The target was an aspartyl-phosphate phosphatase of the Spo0E family from Bacillaceae.

Target sequence: MFFRTARFLQQNIEEKRIKLQEAQKQNNDNNHEIVEIRHQLDTDLNELQKLLKKIAGKKTKVNVKPV

Starting antibody Fv, numbered sequentially along each chain: VH: QVQLQESGPGLVKPSETLSLTCTVSGGSISIFSLGQGWIRQPPGKGLEWIGSIHYSGDTNYNPSLKSRVTISVDTSKNQFSLKMNSMTAADTAVYYCARGWPWVIDDSPGFISLLFDYWGQGTLVTVSS VL: QSALTQPPSVSGAPGQRVAISCTGSSAYIGDANYVHWYQQLPRTAPKLLIYGNGKRESGVPDRFSGSQSGTSASLVITGLQPEDEADYFCQSTDSSTGYEVFGTGTKVTVL

A model of the two together, with the target as the first chain:
Amino acid sequence: MFFRTARFLQQNIEEKRIKLQEAQKQNNDNNHEIVEIRHQLDTDLNELQKLLKKIAGKKTKVNVKPV
Amino acid sequence: QVQLQESGPGLVKPSETLSLTCTVSGGSISIFSLGQGWIRQPPGKGLEWIGSIHYSGDTNYNPSLKSRVTISVDTSKNQFSLKMNSMTAADTAVYYCARGWPWVIDDSPGFISLLFDYWGQGTLVTVSS
Amino acid sequence: QSALTQPPSVSGAPGQRVAISCTGSSAYIGDANYVHWYQQLPRTAPKLLIYGNGKRESGVPDRFSGSQSGTSASLVITGLQPEDEADYFCQSTDSSTGYEVFGTGTKVTVL
Repeated sequence: MFFRTARFLQQNIEEKRIKLQEAQKQNNDNNHEIVEIRHQLDTDLNELQKLLKKIAGKKTKVNVKPV
Repeated sequence: QVQLQESGPGLVKPSETLSLTCTVSGGSISIFSLGQGWIRQPPGKGLEWIGSIHYSGDTNYNPSLKSRVTISVDTSKNQFSLKMNSMTAADTAVYYCARGWPWVIDDSPGFISLLFDYWGQGTLVTVSS
Repeated sequence: QSALTQPPSVSGAPGQRVAISCTGSSAYIGDANYVHWYQQLPRTAPKLLIYGNGKRESGVPDRFSGSQSGTSASLVITGLQPEDEADYFCQSTDSSTGYEVFGTGTKVTVL
């Protein structure tokens, strides 16, 4: 059984945000470490979006006209 | 090292359309993998969220403003844009762009909230004849 | 139910402790809906200060702390310094709509 929560992904994203901030103080965007952190963040962000869409899709239909 | 800079006219006539751009530089990760928000502050007053564009491309607008606001992105220029129609004197404010990180609210069904970690310096927009 | 409400002002002498409240409904503040805090020095843009469950942004002194309980959040400044004189805003997301909401703002005055 896998229980993955959006909180677990958020924690990973937050940790990488902090790492990115530290790396960017000393380096440009083409630095290997920054490029790798960027790739990992893009992956995590896509996974988070997919998880949140699944959670919203499991709710009963919402029959509310947008205002 | 990340820098956001607002640009656009400082003076807008009543009933006209405001157009602002926010240019992101300084080598952050792709700005299109993160969120961006527009926030304004009338002189001497508090912060008002105008709207956000999330990393998925989805937009969300302050309901009091949404009938006249459009936020968009130009990937070729690393820019986000704000367009606000039908400006009045009440719209006089400093306008900020800010970069947002996704922030999860456990019971939010499919919404991605934003943590605004970097802000532009702001640009004053005055609405006057 | 109103948005995020903060006291309009608080004050303290150097070295003292001040606390800024941020209150709202359970849609804005709750067990999984954390408040973020921003400092705005005079004539400058807001700066992220405290986020999530009391985490300090890089470069923020440890005399700044945040906490929340129920539908209320608090930013505490200990050892108040003259440079802490600024406006402070809380921010959260309405859990039912996804709209971002800023608090009404609090001016901190150092006496």

All structures and changes in binding were computed from modelled interfaces, not measured.

## Round 1: Trp103 to Tyr

Changing heavy-chain Trp103 to Tyr produced looser predicted binding than the parent, here the starting design. The CDR-H3 tryptophan had rested against target Gln10, whereas the variant could not be placed reliably. The smaller, more polar ring may have covered this surface less well.

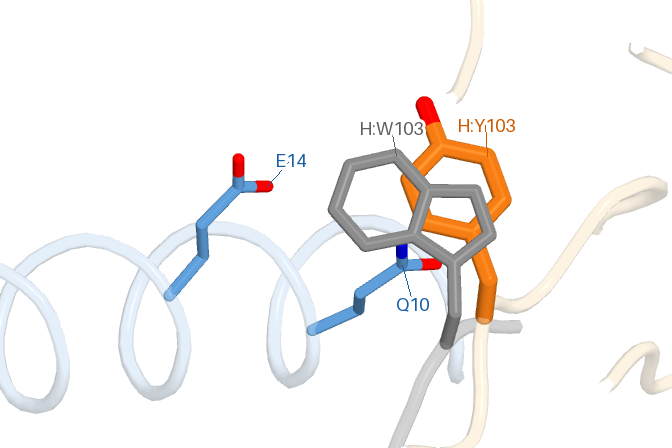
Heavy-chain Trp103 to Tyr with target Gln10 and Glu14, showing the old side chain in gray, the new one in orange and target residues in blue. Dashes in these pictures mark polar contacts in a single prediction; the text follows the consensus of the predictions, so the two can differ.

## Round 2: Pro109 to Thr

Engineered into the parent, heavy-chain Pro109 to Thr tightened modelled binding. The CDR-H3 proline had made no consistent target contact, while threonine grazed target Ile55 and Lys59 in a shifted pose. Such light contacts suggested that releasing proline's backbone constraint mattered more than the new side chain. This variant became the parent.

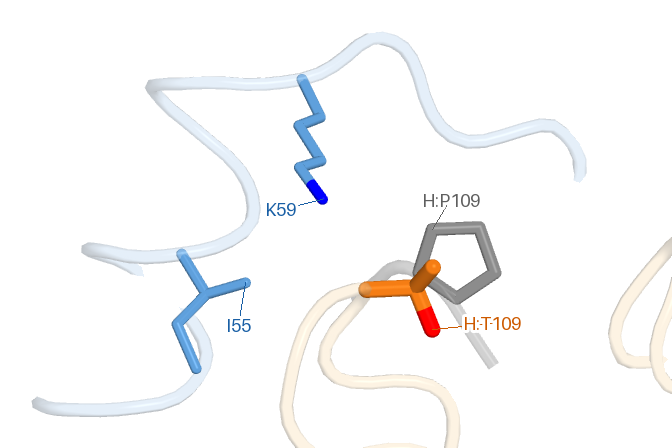
Heavy-chain Pro109 to Thr with target Ile55 and Lys59, the old binder overlaid on the new pose.

## Round 3: Val104 to Pro

The binder with heavy-chain Val104 to Pro was predicted to underperform the parent. In CDR-H3, valine had packed against target Ala6, Arg7 and Gln10 and formed a backbone hydrogen bond with Arg7. The variant had no dependable pose. Proline lacks an amide hydrogen and restricts the backbone, either of which could have disrupted this close fit.

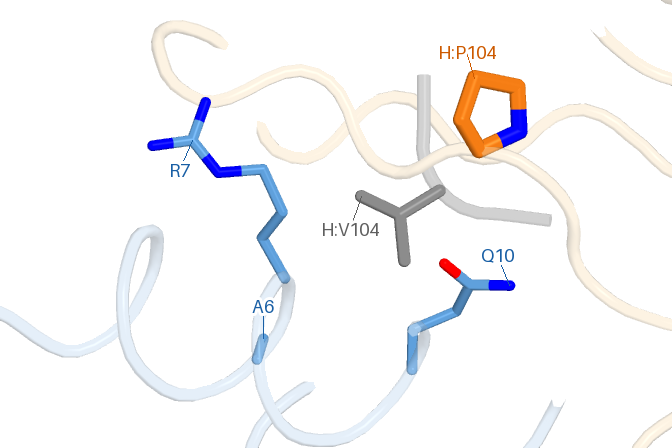
Heavy-chain Val104 to Pro with target Ala6, Arg7 and Gln10.

## Round 4: Ser33 to Trp

According to the structural model, heavy-chain Ser33 to Trp decreased binding. The small CDR-H1 serine had lain against target Leu45, and with tryptophan the binder's placement became uncertain. The indole was probably too bulky for the space beside this target helix.

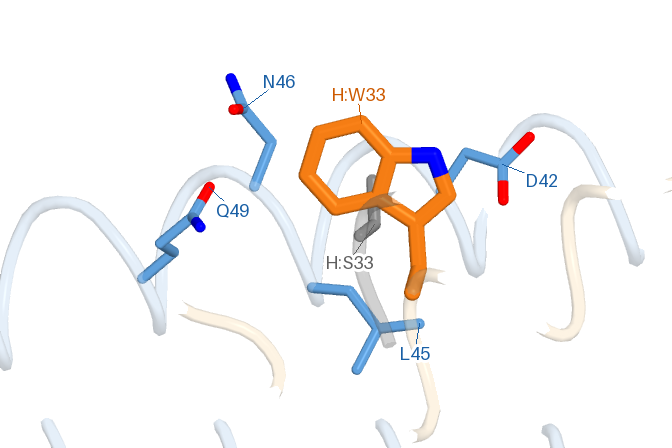
Heavy-chain Ser33 to Trp with target Asp42, Leu45, Asn46 and Gln49.

## Round 5: Phe32 to Ser

With heavy-chain Phe32 changed to Ser, recognition of the target was expected to improve. Neither residue at this CDR-H1 position contacted the target consistently. Elsewhere, heavy-chain Val104 gained a backbone hydrogen bond to target Gln10, and heavy-chain Ile29 lost its packing against target Asp42. The benefit appeared indirect, perhaps arising as the loops resettled without the large ring. The substitution was carried forward.

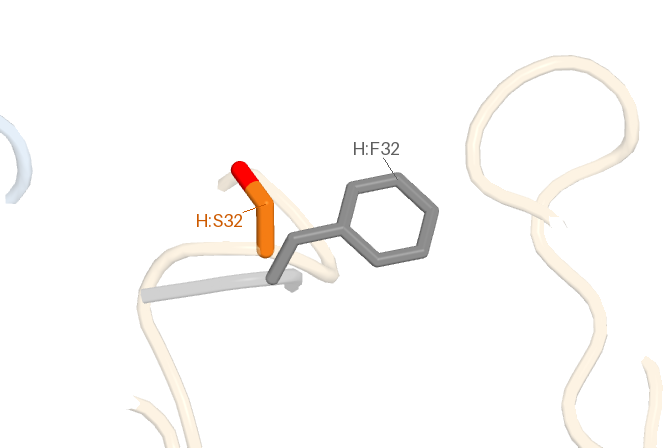
Heavy-chain Phe32 to Ser, with no target residue near enough to draw.

## Round 6: Gly110 to Ile

Heavy-chain Gly110 to Ile gave looser computed binding than the parent. The CDR-H3 glycine had only brushed target Leu52 and Ile55, whereas isoleucine packed against target Phe2, Phe3, Ala6 and Ile55. The pose shifted, and light-chain Ser58 gained a hydrogen bond to target Lys25. However, heavy-chain Ile105 and Asp107 both lost hydrogen bonds to target Arg7, suggesting that the added hydrophobic contact came at the expense of the loop's polar anchoring.

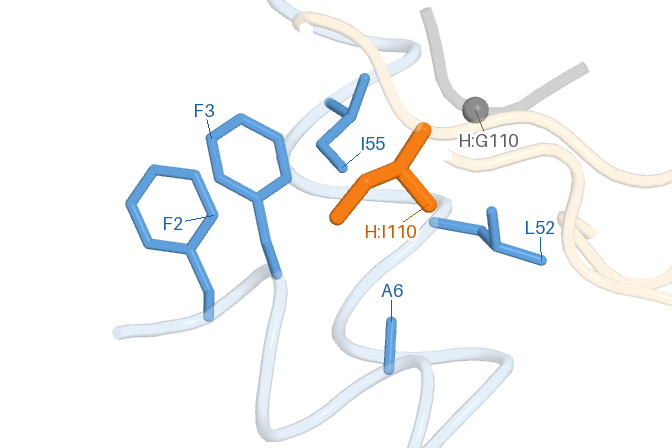
Heavy-chain Gly110 to Ile with target Phe2, Phe3, Ala6, Leu52 and Ile55.

## Round 7: Ile112 to Leu

Introduced into the parent, heavy-chain Ile112 to Leu loosened predicted binding. Both isomers packed against target Leu52 from CDR-H3, and the variant gained the hydrogen bond between light-chain Ser58 and target Lys25. The contacts did not explain the decline, although isoleucine's beta-branching may have supported the loop's shape better.

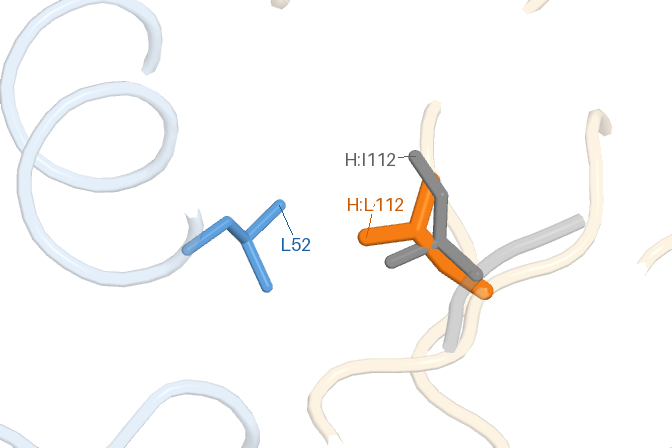
Heavy-chain Ile112 to Leu with target Leu52.

## Round 8: Gly27 to Ser

The binder carrying heavy-chain Gly27 to Ser roughly matched the parent in modelled binding. The CDR-H1 glycine's backbone hydrogen bond to target Arg38 disappeared, serine made no lasting contact, and heavy-chain Trp103 stopped packing against target Glu14. New hydrogen bonds from heavy-chain Ser30 to target Asp42 and from light-chain Ser58 to target Lys25 may have compensated. The parent was retained.

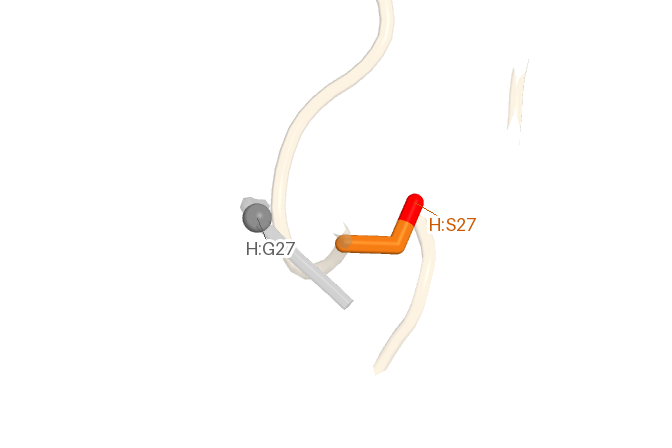
Heavy-chain Gly27 to Ser, with no target residue within drawing range.

## Round 9: Ser33 to Gly

In the model, heavy-chain Ser33 to Gly left binding essentially unaffected. Serine had hydrogen-bonded to target Asp42 and packed against Leu45, and glycine did neither. Heavy-chain Trp103 and light-chain Lys55 also lost packing against target Glu14, as did heavy-chain Ile112 against target Leu52, while light-chain Ser58 gained its bond to target Lys25. Together with round 4, this suggested that small size mattered more here than serine's own contacts. The parent kept serine.

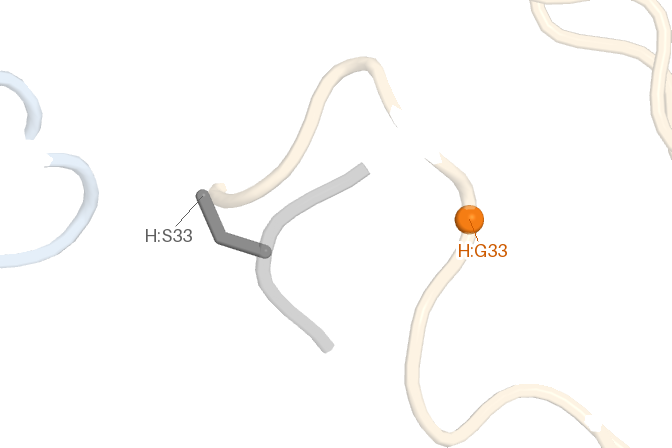
Heavy-chain Ser33 to Gly, with the old binder overlaid on the new pose and no target residue close enough to show.

## Round 10: Asp107 to Glu

On changing heavy-chain Asp107 to Glu, target recognition was predicted to deteriorate. Both CDR-H3 acids packed against target Arg7 and formed a salt bridge with it, but only aspartate hydrogen-bonded to the backbone of target Ala6 and Arg7. The extra methylene probably carried the carboxylate past these backbone groups, so conserving the charge was not enough.

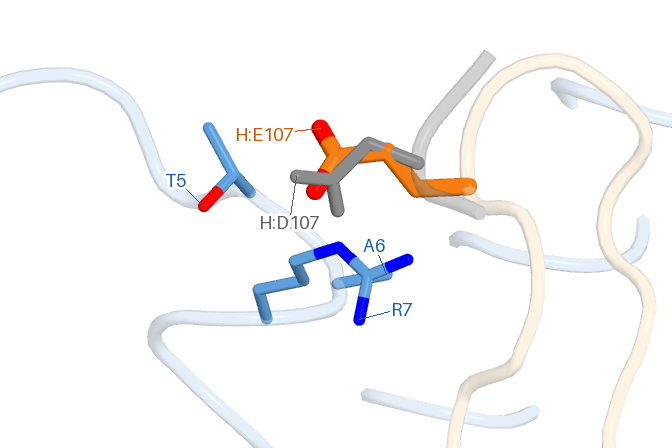
Heavy-chain Asp107 to Glu with target Thr5, Ala6 and Arg7.

## Round 11: Ser30 to Asn

Compared with the parent, heavy-chain Ser30 to Asn produced looser modelled binding. Both residues made only marginal contact with target Asp42 from CDR-H1, leaving the decline without a clear structural explanation.

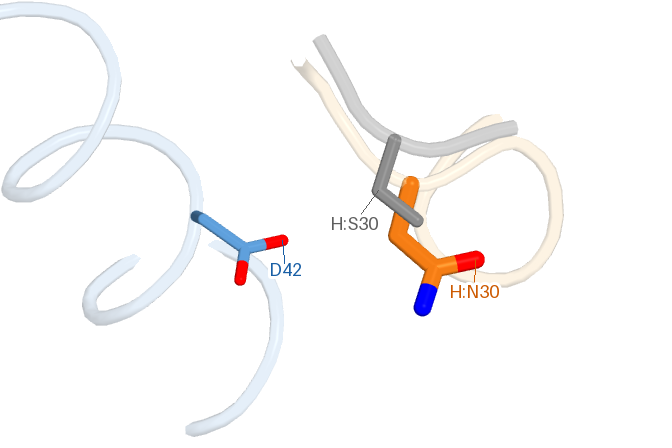
Heavy-chain Ser30 to Asn with target Asp42.

## Round 12: Leu115 to Phe

Built into the parent, heavy-chain Leu115 to Phe tightened computed binding. The CDR-H3 leucine had scarcely reached target Arg17, whereas phenylalanine packed against it, plausibly because a flat aromatic face suits arginine's long chain and planar, charged tip.

The pose also shifted. Heavy-chain Gly27, Ser28 and Thr109 gained backbone hydrogen bonds to target Asp29, Arg38 and Lys59, respectively, while heavy-chain Pro102, Trp103 and Ile112 lost packing against target Leu45, Glu14 and Leu52, respectively. The improvement may therefore have extended beyond the ring's own contact. This variant became the parent.

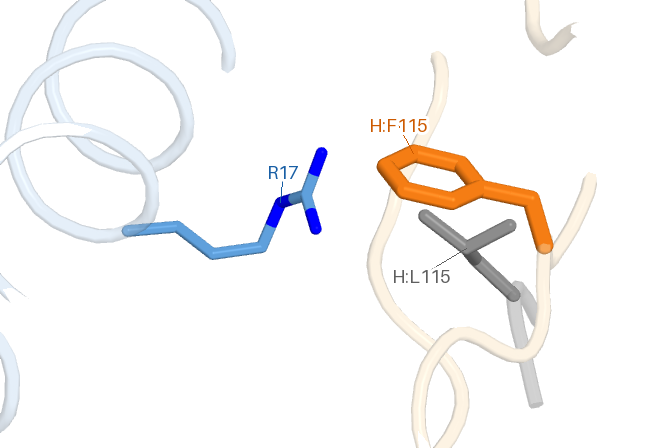
Heavy-chain Leu115 to Phe with target Arg17.

## Round 13: Pro102 to Glu

The binder with heavy-chain Pro102 to Glu fell far short of the parent in predicted binding. The CDR-H3 proline had packed against target Ile13 and Leu48, and no reliable pose emerged for the variant. Glutamate likely brought a charge to a hydrophobic patch while also removing a ring that stiffened the loop.

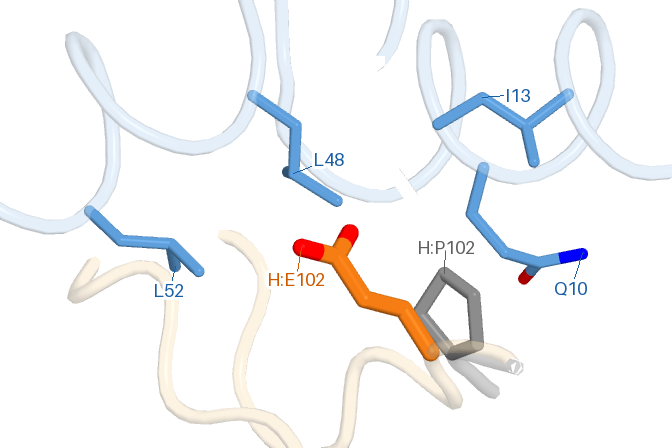
Heavy-chain Pro102 to Glu with target Gln10, Ile13, Leu48 and Leu52, the variant overlaid on the parent's pose.

## Round 14: Phe111 to Gly

According to the model, heavy-chain Phe111 to Gly left binding about the same. Neither residue engaged the target consistently from this CDR-H3 position, and neighbouring heavy-chain Ile112 regained its packing against target Leu52. The ring appeared dispensable, but the substitution was not adopted.

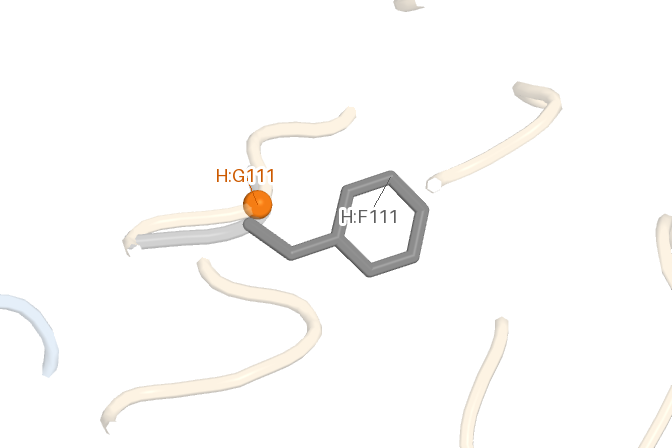
Heavy-chain Phe111 to Gly, with no target residue near enough to appear.

## Round 15: Thr109 to Met

With heavy-chain Thr109 changed to Met, recognition was expected to continue largely unaltered. Methionine kept the backbone hydrogen bond to target Lys59 and added packing against it. Heavy-chain Ile112 regained contact with target Leu52, but heavy-chain Asp107 lost its salt bridge to target Arg7. The tie was consistent with the backbone mattering more than the side chain at position 109, and threonine was retained.

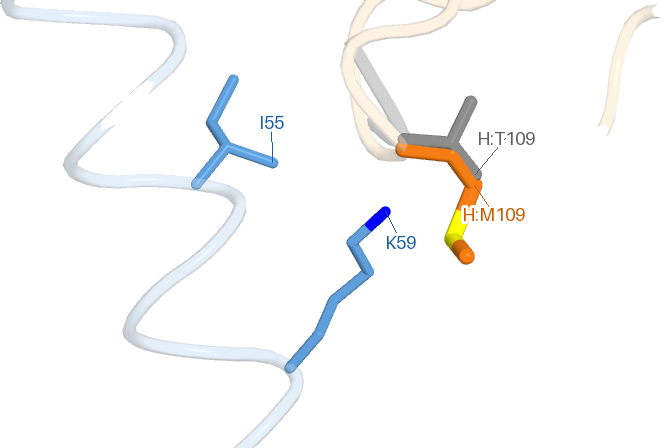
Heavy-chain Thr109 to Met with target Ile55 and Lys59.

## Final design and target preferences

The best design was that of round 12, combining heavy-chain Pro109 to Thr, Phe32 to Ser and Leu115 to Phe. It was predicted to bind far better than the starting design, with moderate confidence in the modelled interface.

Final sequence: VH: QVQLQESGPGLVKPSETLSLTCTVSGGSISISSLGQGWIRQPPGKGLEWIGSIHYSGDTNYNPSLKSRVTISVDTSKNQFSLKMNSMTAADTAVYYCARGWPWVIDDSTGFISLFFDYWGQGTLVTVSS VL: QSALTQPPSVSGAPGQRVAISCTGSSAYIGDANYVHWYQQLPRTAPKLLIYGNGKRESGVPDRFSGSQSGTSASLVITGLQPEDEADYFCQSTDSSTGYEVFGTGTKVTVL

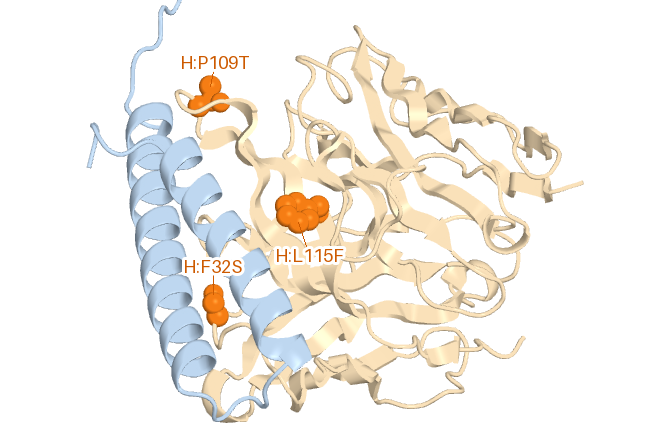
The final complex, with the target in pale blue, the binder in pale orange and side chains that differ from the start as orange spheres.

The predictions favored a CDR-H3 that combined nonpolar packing with precisely placed polar groups. On the heavy chain, this meant a rigid, nonpolar Pro102 against target Ile13 and Leu48, a large Trp103 ring against target Gln10, and Val104 with its backbone available to target Arg7 and Gln10. The short acid Asp107 was preferred for reaching both the charge of target Arg7 and the nearby backbone.

Target Arg17 was surrounded by aromatic and acidic partners: heavy-chain Trp101, Phe115 and Asp117, and light-chain Tyr51 and Glu57. Of these, only position 115 was varied, and it favored phenylalanine over leucine. Other untested contacts joined heavy-chain Tyr55 to target Leu45 and Leu48, and light-chain Lys55 to target Glu14.

Elsewhere on the heavy chain, the predictions favored small residues at 30, 32, 33 and 110 and isoleucine at 112, while tolerating threonine or methionine at 109 and glycine at 111. They argued against glutamate at 102, proline at 104 or 109, a longer acid at 107, and added bulk that gained hydrophobic contact but cost the hydrogen bonds to target Arg7.